# Reading a nanobody interface against a Spo0A homolog

The target was a stage 0 sporulation protein A homolog from Lachnospiraceae, possibly just one domain of it, and the binder was a nanobody (VHH). All structures and outcomes here came from computation, and none from experiment.

Target sequence: MHEIKSPFLILMEEQSYLAQSLESAFEKQNVKVKIVTIAEASSIVISEKPSGYLICTSPELLKKAVSVKVMVDQAIKNKTPVFIMGNIDELELLWETLPQQMVMDVFTRPITVGDMVDNVCTQMNDFYQLKKRTILAVDDSGIILRKIKALLEDTYQVVLANSGAMAIKYLTLNTPDLILLDYAMPIVDGSQIMQMLREDPEFHHIPIIFLTGKNDAETVKNVMSLKPDGYLLKSMNPQKLHAAIDDFFASRGK

Starting nanobody: QVQLVESGGGLVQPGGSLRLSCVASGFTGPINIANWFRQAPGKEREFVAGVIVYFDITYYADSVKGRFTVSRDDAKNTVYLQMNSLKPEDTGVYYCKRKDIGSLDYLWGQGTQVTVSS

Predicted complex (target, then binder):
């Protein structure tokens, strides 16, 4: 399971003996959690996008079932998994306000906390792996390709091609979500690859961001005349490079 | 006893189409996650396509993007895989894997053969 950067929120409106057991079980899975109320969760969402929610039912939570439904509606819009745990009586009452199919899964107590947490983490891992966008990185330097993979693989599936020919071979059988393309390569340069892709009805809409070591005025002018989806330097701060790619996908997922 | 049953496989020429179905043969909870996998002779089983019902999101392996489509009919408790522009590389046994709400276990079907050859 990839390390999740955003917090996983355990929603409890009442203090519960289960809190420590849940924290310990998620910690064993390398998932960092915060135990919060609905109000606290709303505050966190302003500054951070949670990786998921586990709603623990209680009499106090049931009094706020409409607020829970609003939160779940928001989580669905933000592609955030929501799980519920509770006893059968509380779950049946919650269903009067929040249909069971509006959450990713439900766990009825009594249940072994370890088994439930293993199941939640498996589902989250499957979801985040399936959501993972694929980036084809094309560069003639194996050192650069390995740096790109190390930087991006926490969030993306990164496929490496060390030549234009390898990139074309991959594209005949596969469709990535983004191509990071070195502009200056021997034999078949990035401009030739981009032109070929734009002329092919199967590939003309695959986004291309040029990633190059050159920043002279002639190179920038030539690259921008091709109207790529972006242009980035290999020398830029790695965290800013990662953020630029994240922002690219966020703007297209809206 | 609940079993998943895949159907719709067969022999087809390159460029052709097939539609696979995955149906539960007994009572289950609502579909939560449904994935299609395939296994070519002598190779490991690989992910093909999936759906997460909660988000109404479909995902695809790079090798099938643009050619395959996952859909479902909730009234029939059925998941579909529409396969277009089939290639010889798509040949294999296709398996449905489902996780239904409230179950701790994933269910696997027994598979349906897809053969793409001229």
């Amino acid at each position: 399971m990839h390390e999740i950067k955003s917090p996983f929120l355990i929603l409890m409106e009442e203090q519960s003996y289960l809190a420590q057991s849940l924290e310990s079980a998620f910690e064993k899975q390398n998932v960092k959690v915060k135990i919060v109320t609905i109000a606290e969760a709303s505050s966190i969402v302003i500054s951070e996008k949670p990786s998921g929610y586990l709603i623990c039912t209680s009499p106090e939570l049931l009094k706020k079932a409409v607020s829970v439904k609003v939160m779940v509606d928001q989580a669905i819009k933000n592609k955030t998994p929501v799980f519920i745990m509770g006893n059968i009586d509380e779950l049946e009452l919650l269903w009067e306000t929040l249909p069971q199919q509006m959450v990713m899964d439900v766990f009825t107590r009594p249940i072994t906390v370890g088994d439930m947490v293993d199941n939640v983490c498996t589902q989250m891992n499957d979801f985040y792996q399936l959501k993972k966008r694929t980036i084809l990185a094309v560069d003639d330097s194996g050192i650069i390709l390995r740096k790109i993979k190390a930087l991006l693989e926490d969030t993306y599936q990164v496929v490496l091609a060390n030549s234009g020919a390898m990139a074309i071979k991959y594209l005949t059988l596969n469709t990535p979500d983004l191509i990071l393309l070195d502009y200056a390569m021997p034999i078949v340069d990035g401009s030739q690859i981009m032109q070929m892709l734009r002329e092919d009805p199967e590939f003309h809409h695959i986004p291309i961001i040029f990633l190059t070591g050159k920043n002279d005025a002639e190179t920038v002018k030539n690259v921008m005349s091709l109207k790529p989806d972006g242009y980035l330097l290999k020398s830029m701060n790695p965290q800013k490079l990662h953020a630029a790619i994240d922002d690219f996908f966020a703007s297209r997922g809206k | 006893q609940v079993q998943l049953v895949e159907s719709g496989g067969g022999l087809v020429q390159p460029g052709g189409s097939l539609r696979l179905s995955c149906v539960a043969s007994g009572f289950t909870g609502p579909i939560n996650i449904a994935n299609w996998f395939r296994q070519a002779p002598g190779k490991e089983r690989e992910f093909v396509a999936g759906v997460i019902v909660y988000f109404d999101i479909t995902y695809y392996a790079d090798s099938v993007k643009g050619r395959f489509t996952v859909s479902r009919d909730d009234a029939k408790n059925t998941v579909y895989l529409q396969m277009n522009s089939l290639k010889p590389e798509d040949t294999g046994v296709y398996y449905c894997k489902r996780k239904d709400i409230g179950s701790l276990d994933y269910l696997w079907g027994q598979g349906t053969q897809v053969t793409v050859s001229s």

Residues are numbered sequentially along each chain, not by an antibody scheme, and mutations are always in the nanobody.

In the starting model, CDR2 set Y54 and F55 against a largely nonpolar target patch around I76, P81 and F127. CDR1 met target M104, while CDR3 ran along the target strand from D105 to F107. The framework reached target L130 and a more polar region around Y170 and D177.

## 1. Y59->I

Y59->I was predicted to diminish binding. The CDR2 tyrosine had rested against target L130 and K131, and the variant could not be placed with confidence. A shorter, branched side chain may have covered those residues less well than a flat ring.

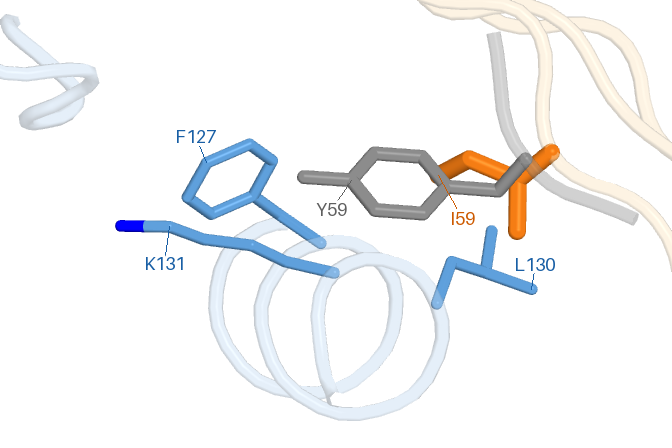
Y59->I near target F127, L130 and K131, with the old side chain gray, the new one orange and target residues blue. The close-ups each come from a single predicted structure, whose polar contacts are dashed; the text goes by what most predictions agree on, which may be fewer bonds.

## 2. N35->V

With N35->V, predicted affinity was lower than for the starting design. This CDR1 asparagine had only grazed target L130, and no reliable pose emerged with valine. So slight a contact did not explain the decline.

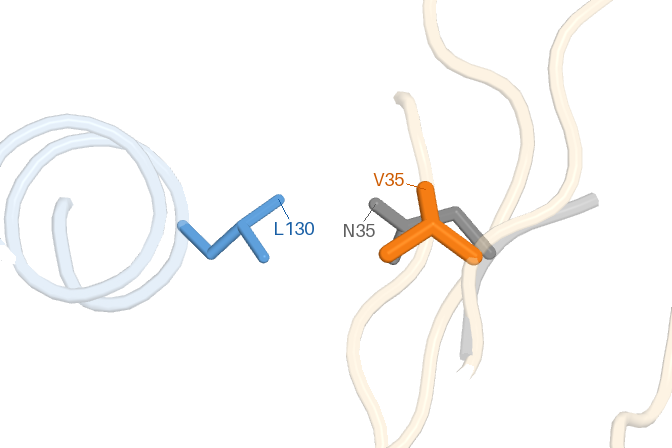
N35->V beside target L130.

## 3. N32->D and F55->L

Combining N32->D and F55->L gave a poorer predicted binder, with an uncertain pose. N32 had hydrogen-bonded to the backbone of target M104, and F55 had lain against target I76, K79, T80, P81 and F127. Aspartate lacks asparagine's donor group and leucine offers less surface than phenylalanine, so either could have contributed.

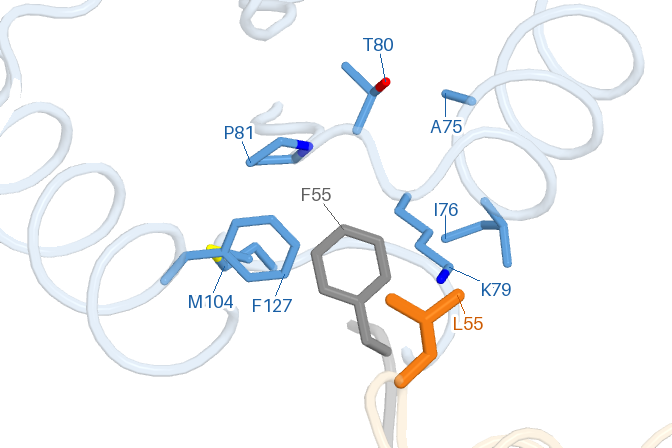
F55->L among target I76, K79, P81 and F127.

## 4. Y54->F and I57->R

The pairing of Y54->F and I57->R was computed to be unfavorable. Y54 had sat in the nonpolar patch and hydrogen-bonded to the backbone of target T80, while I57 had touched target K79. Phenylalanine cannot make that bond, and arginine might be repelled by the lysine, but no dependable pose was available to examine.

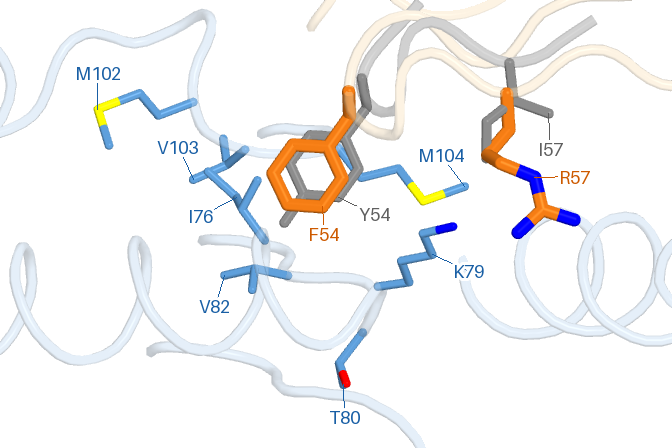
Y54->F and I57->R with target I76, K79, T80 and M102.

## 5. I52->F and F55->H

Together, I52->F and F55->H were predicted to boost binding greatly, and this became the best design so far. I52 had touched only target F127, whereas F52 also reached M104 and D126. H55 kept just target I76 from its predecessor's broad footprint. Nearby, N32 gained a hydrogen bond to target D105, and I57 met target F127. The larger ring at 52 plausibly filled the space better, though neither mutation was tested alone.

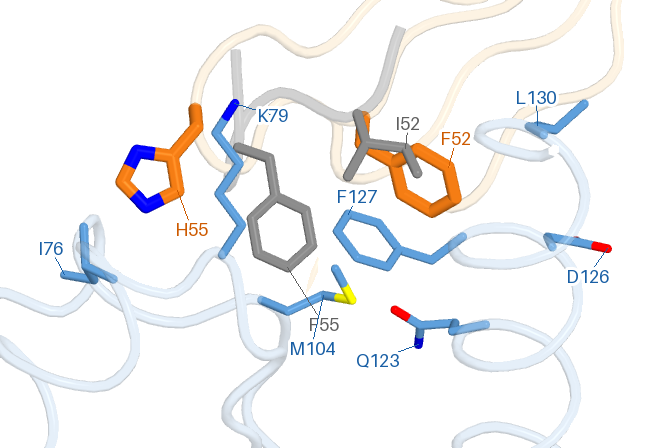
I52->F and F55->H near target I76, M104, D126 and F127.

## 6. I101->L and Y106->N

Predicted affinity was far lower with I101->L and Y106->N than for the best design so far. In CDR3, I101 had lightly brushed target Q100 and M104 through V106, and Y106 had leaned on target T122. The variant had no trustworthy pose. Altered branching or the missing ring may have unsettled the loop.

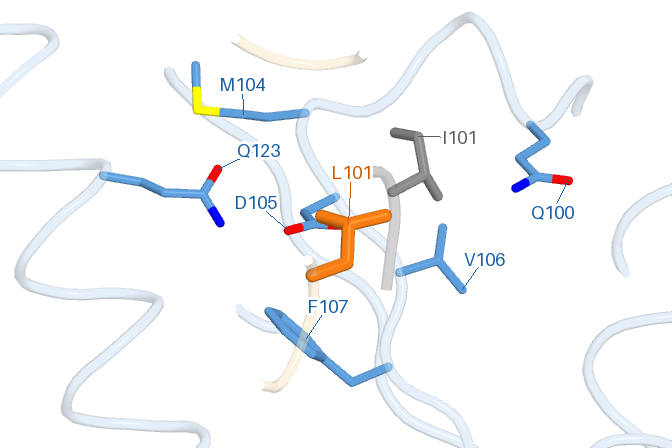
I101->L overlaid on the earlier design's pose, near target Q100, D105 and V106.

## 7. F52->Y and S103->L

F52->Y with S103->L made a much poorer predicted binder, whose placement was unresolved. F52 had fitted against target M104, D126 and F127, while S103 had skimmed target F107 and N119. Both replacements added bulk, so crowding at either site was possible.

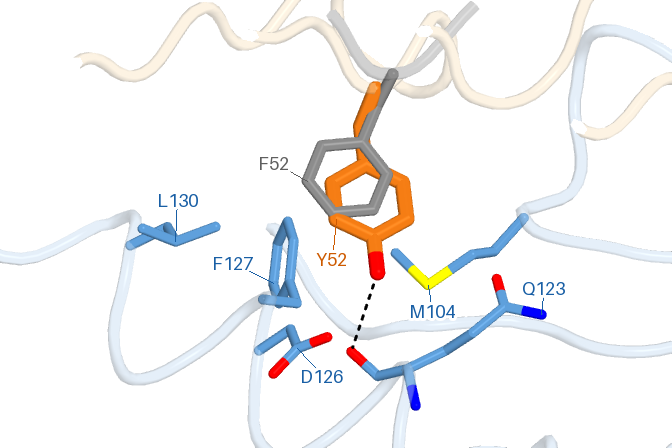
F52->Y beside target M104, D126 and F127.

## 8. L104->A and Y106->F

L104->A and Y106->F were computed to be strongly unfavorable. L104 had nestled among target F107, I111, D115 and N119, and Y106 had touched target T122. No confident model resulted. Alanine removed most of a well-placed hydrophobic side chain, a plausible cause, although the lost tyrosine hydroxyl could also have mattered.

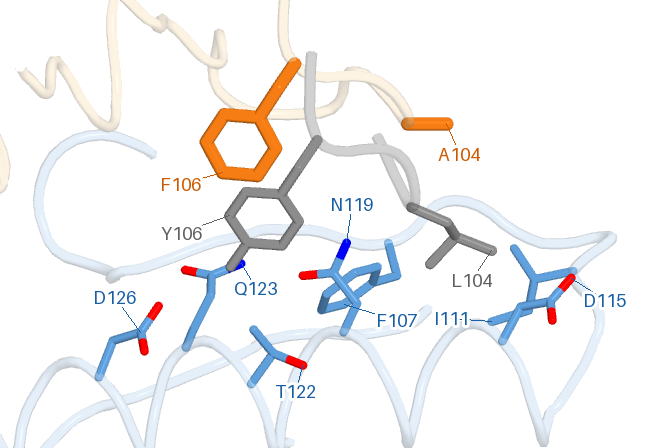
L104->A and Y106->F near target F107, I111, N119 and T122.

## 9. Y54->S

On its own, Y54->S was predicted to diminish binding. Serine retained contact with target M102 and V103 but lost P81, M104 and the bond to the T80 backbone. H55 took over that bond, while the nanobody's L104 lost side-chain contact with target D115 and N119. The result suggested that a polar bond could not compensate for the missing ring.

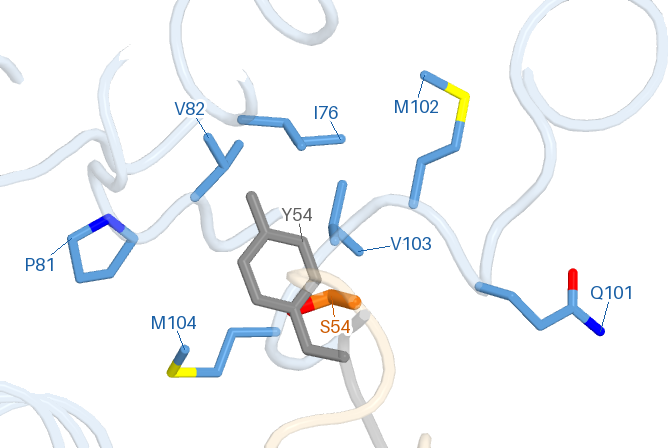
Y54->S among target P81, M102, V103 and M104.

## 10. Y54->G and L104->Y

With Y54->G and L104->Y, predicted affinity was much lower. Glycine made only glancing contact with the patch that tyrosine had occupied. Y104 kept target F107 but lost I111, D115 and N119, including the backbone hydrogen bond to N119. Contacts thinned in both loops, so neither mutation could be singled out.

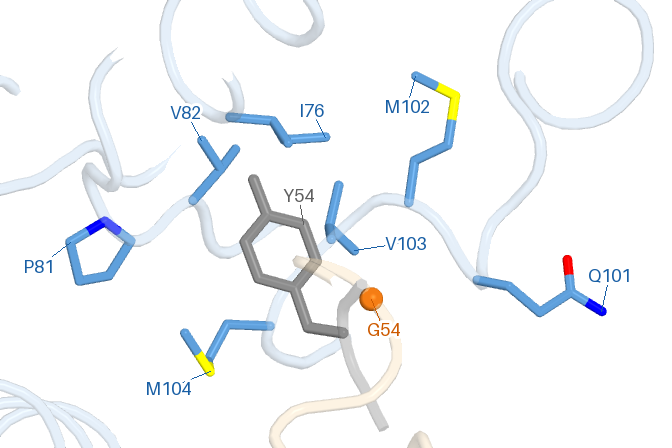
Y54->G near target I76, Q101, M102 and V103.

## 11. H55->T and L104->Q

H55->T plus L104->Q was predicted to diminish binding sharply, leaving the pose in doubt. H55 had touched target I76, and L104 had occupied the site beside target F107. A flexible polar amide may have suited that site poorly, but the threonine's share was unknown.

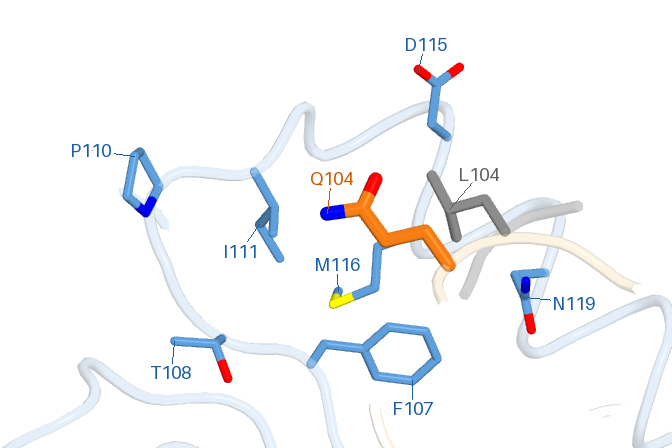
L104->Q near target F107, I111, D115 and N119.

## 12. I33->S

I33->S gave a better predicted binder and was carried forward. The CDR1 isoleucine had touched target Q123, whereas serine made no lasting target contact. H55 gained contact with target K79, but hydrogen bonds from N32 to target D105 and from D62 to target T134 disappeared. These contacts did not account for the improvement.

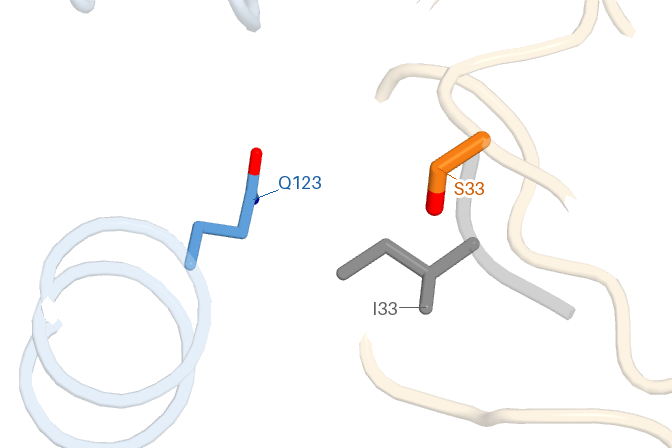
I33->S beside target Q123.

## 13. I101->L and Y106->D

I101->L and Y106->D were computed to be highly unfavorable, and the variant could not be positioned reliably. I101 had contacted target D105, and Y106 target T122. This variant shared both the leucine and the loss of a ring with variant 6, so the two effects remained inseparable.

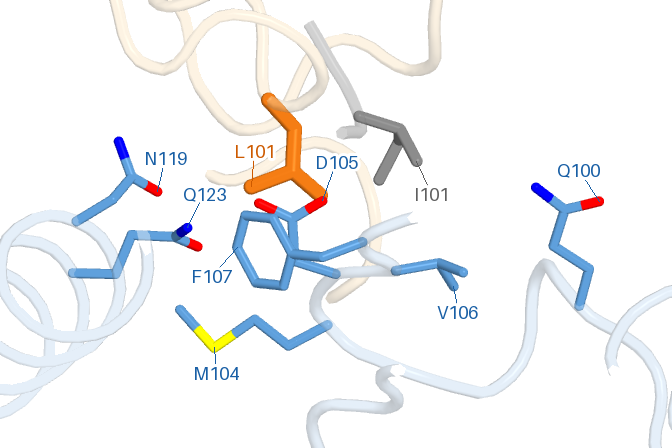
I101->L overlaid on the earlier design's pose, near target D105, V106 and F107.

## 14. Y54->F and H55->A

Predicted affinity was higher with Y54->F and H55->A, and both joined the best design so far. The pose shifted. F54 gave up target I76 and the T80 hydrogen bond but added K79, M102 and F127. A55 only brushed target I76 and K79, losing histidine's bond to the I76 backbone. In CDR1, P30 and I31 newly engaged target Q101.

The smaller neighbor may have let the ring settle differently. Y54->F had also appeared in variant 4, so its effect seemed to depend on the surrounding residues.

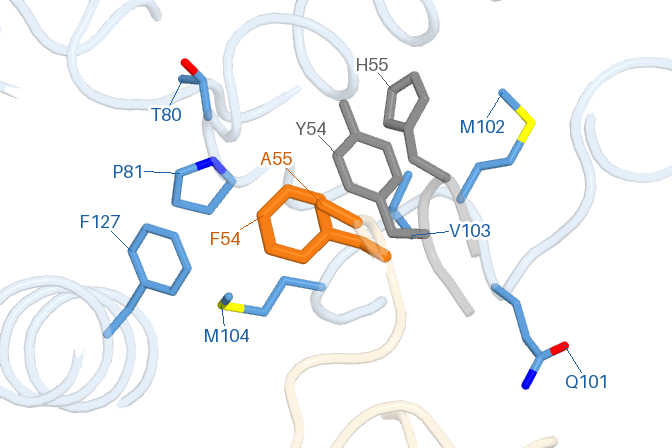
Y54->F and H55->A near target P81, M102, M104 and F127.

## 15. N32->G and I57->K

N32->G with I57->K yielded a far poorer predicted binder and no convincing pose. N32 had hydrogen-bonded to the backbone of target M104, and I57 had lain against target K79 and F127. Glycine may have loosened CDR1, while lysine, like arginine in variant 4, may have clashed with nearby positive charge.

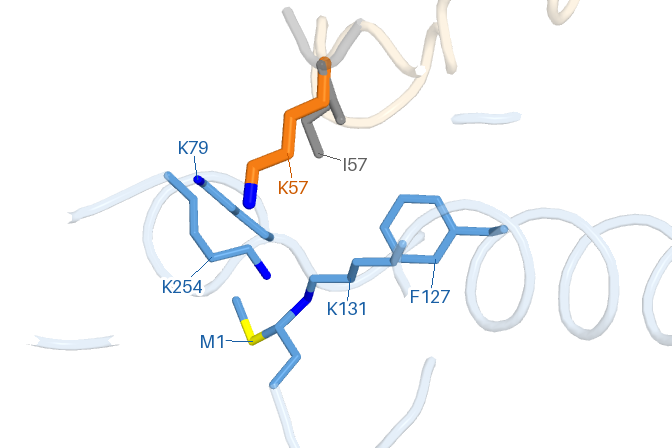
I57->K overlaid on the earlier design's pose, near target K79, F127 and K131.

## 16. L104->H

L104->H left predicted affinity essentially unchanged and was not kept. Histidine preserved contact with target F107 and the backbone bond to N119, and added a hydrogen bond to target D105. Meanwhile, K99 lost its salt bridge to D105, and G102 its backbone bond to target V106. The gains and losses apparently balanced.

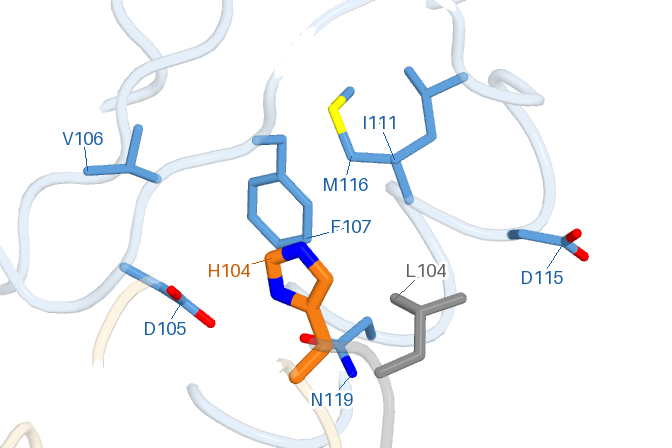
L104->H near target D105, F107 and N119.

## What the target wants from a binder

The best design overall was variant 14, carrying I33->S, I52->F, Y54->F and F55->A relative to the start. It had a confidently modelled interface and much higher predicted affinity than the starting nanobody.

Final nanobody: QVQLVESGGGLVQPGGSLRLSCVASGFTGPINSANWFRQAPGKEREFVAGVFVFADITYYADSVKGRFTVSRDDAKNTVYLQMNSLKPEDTGVYYCKRKDIGSLDYLWGQGTQVTVSS

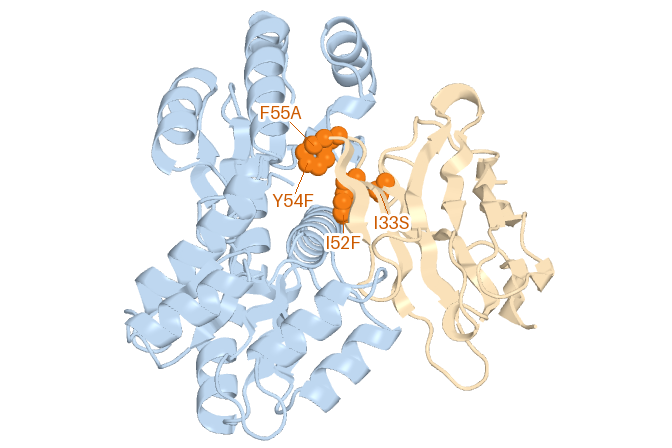
The final complex, with the target pale blue, the nanobody pale orange and side chains that differ from the start as orange spheres.

The predictions favored aromatic coverage by CDR2, with F52 against target M104 and F127, and F54 across the patch around P81 and M102. Small residues at 33 and 55 accompanied them. Nonpolar I57 and aromatic Y59 extended the surface to target K79, F127 and L130.

In CDR3, leucine or histidine at 104 suited target F107, while K99 paired with target D105 and G102 bonded to the target strand. N32 bonded to the backbone of target M104, and framework D62 and K65 supplied polar contacts to target Y170 and D177. K99, G102, D62 and K65 were never varied.

The predictions argued against serine at 54, isoleucine at 59 and valine at 35. More tentatively, because the evidence came from paired mutations, they disfavored positive charge at 57, glycine at 54, alanine, glutamine or tyrosine at 104, and replacing N32, I101 or Y106.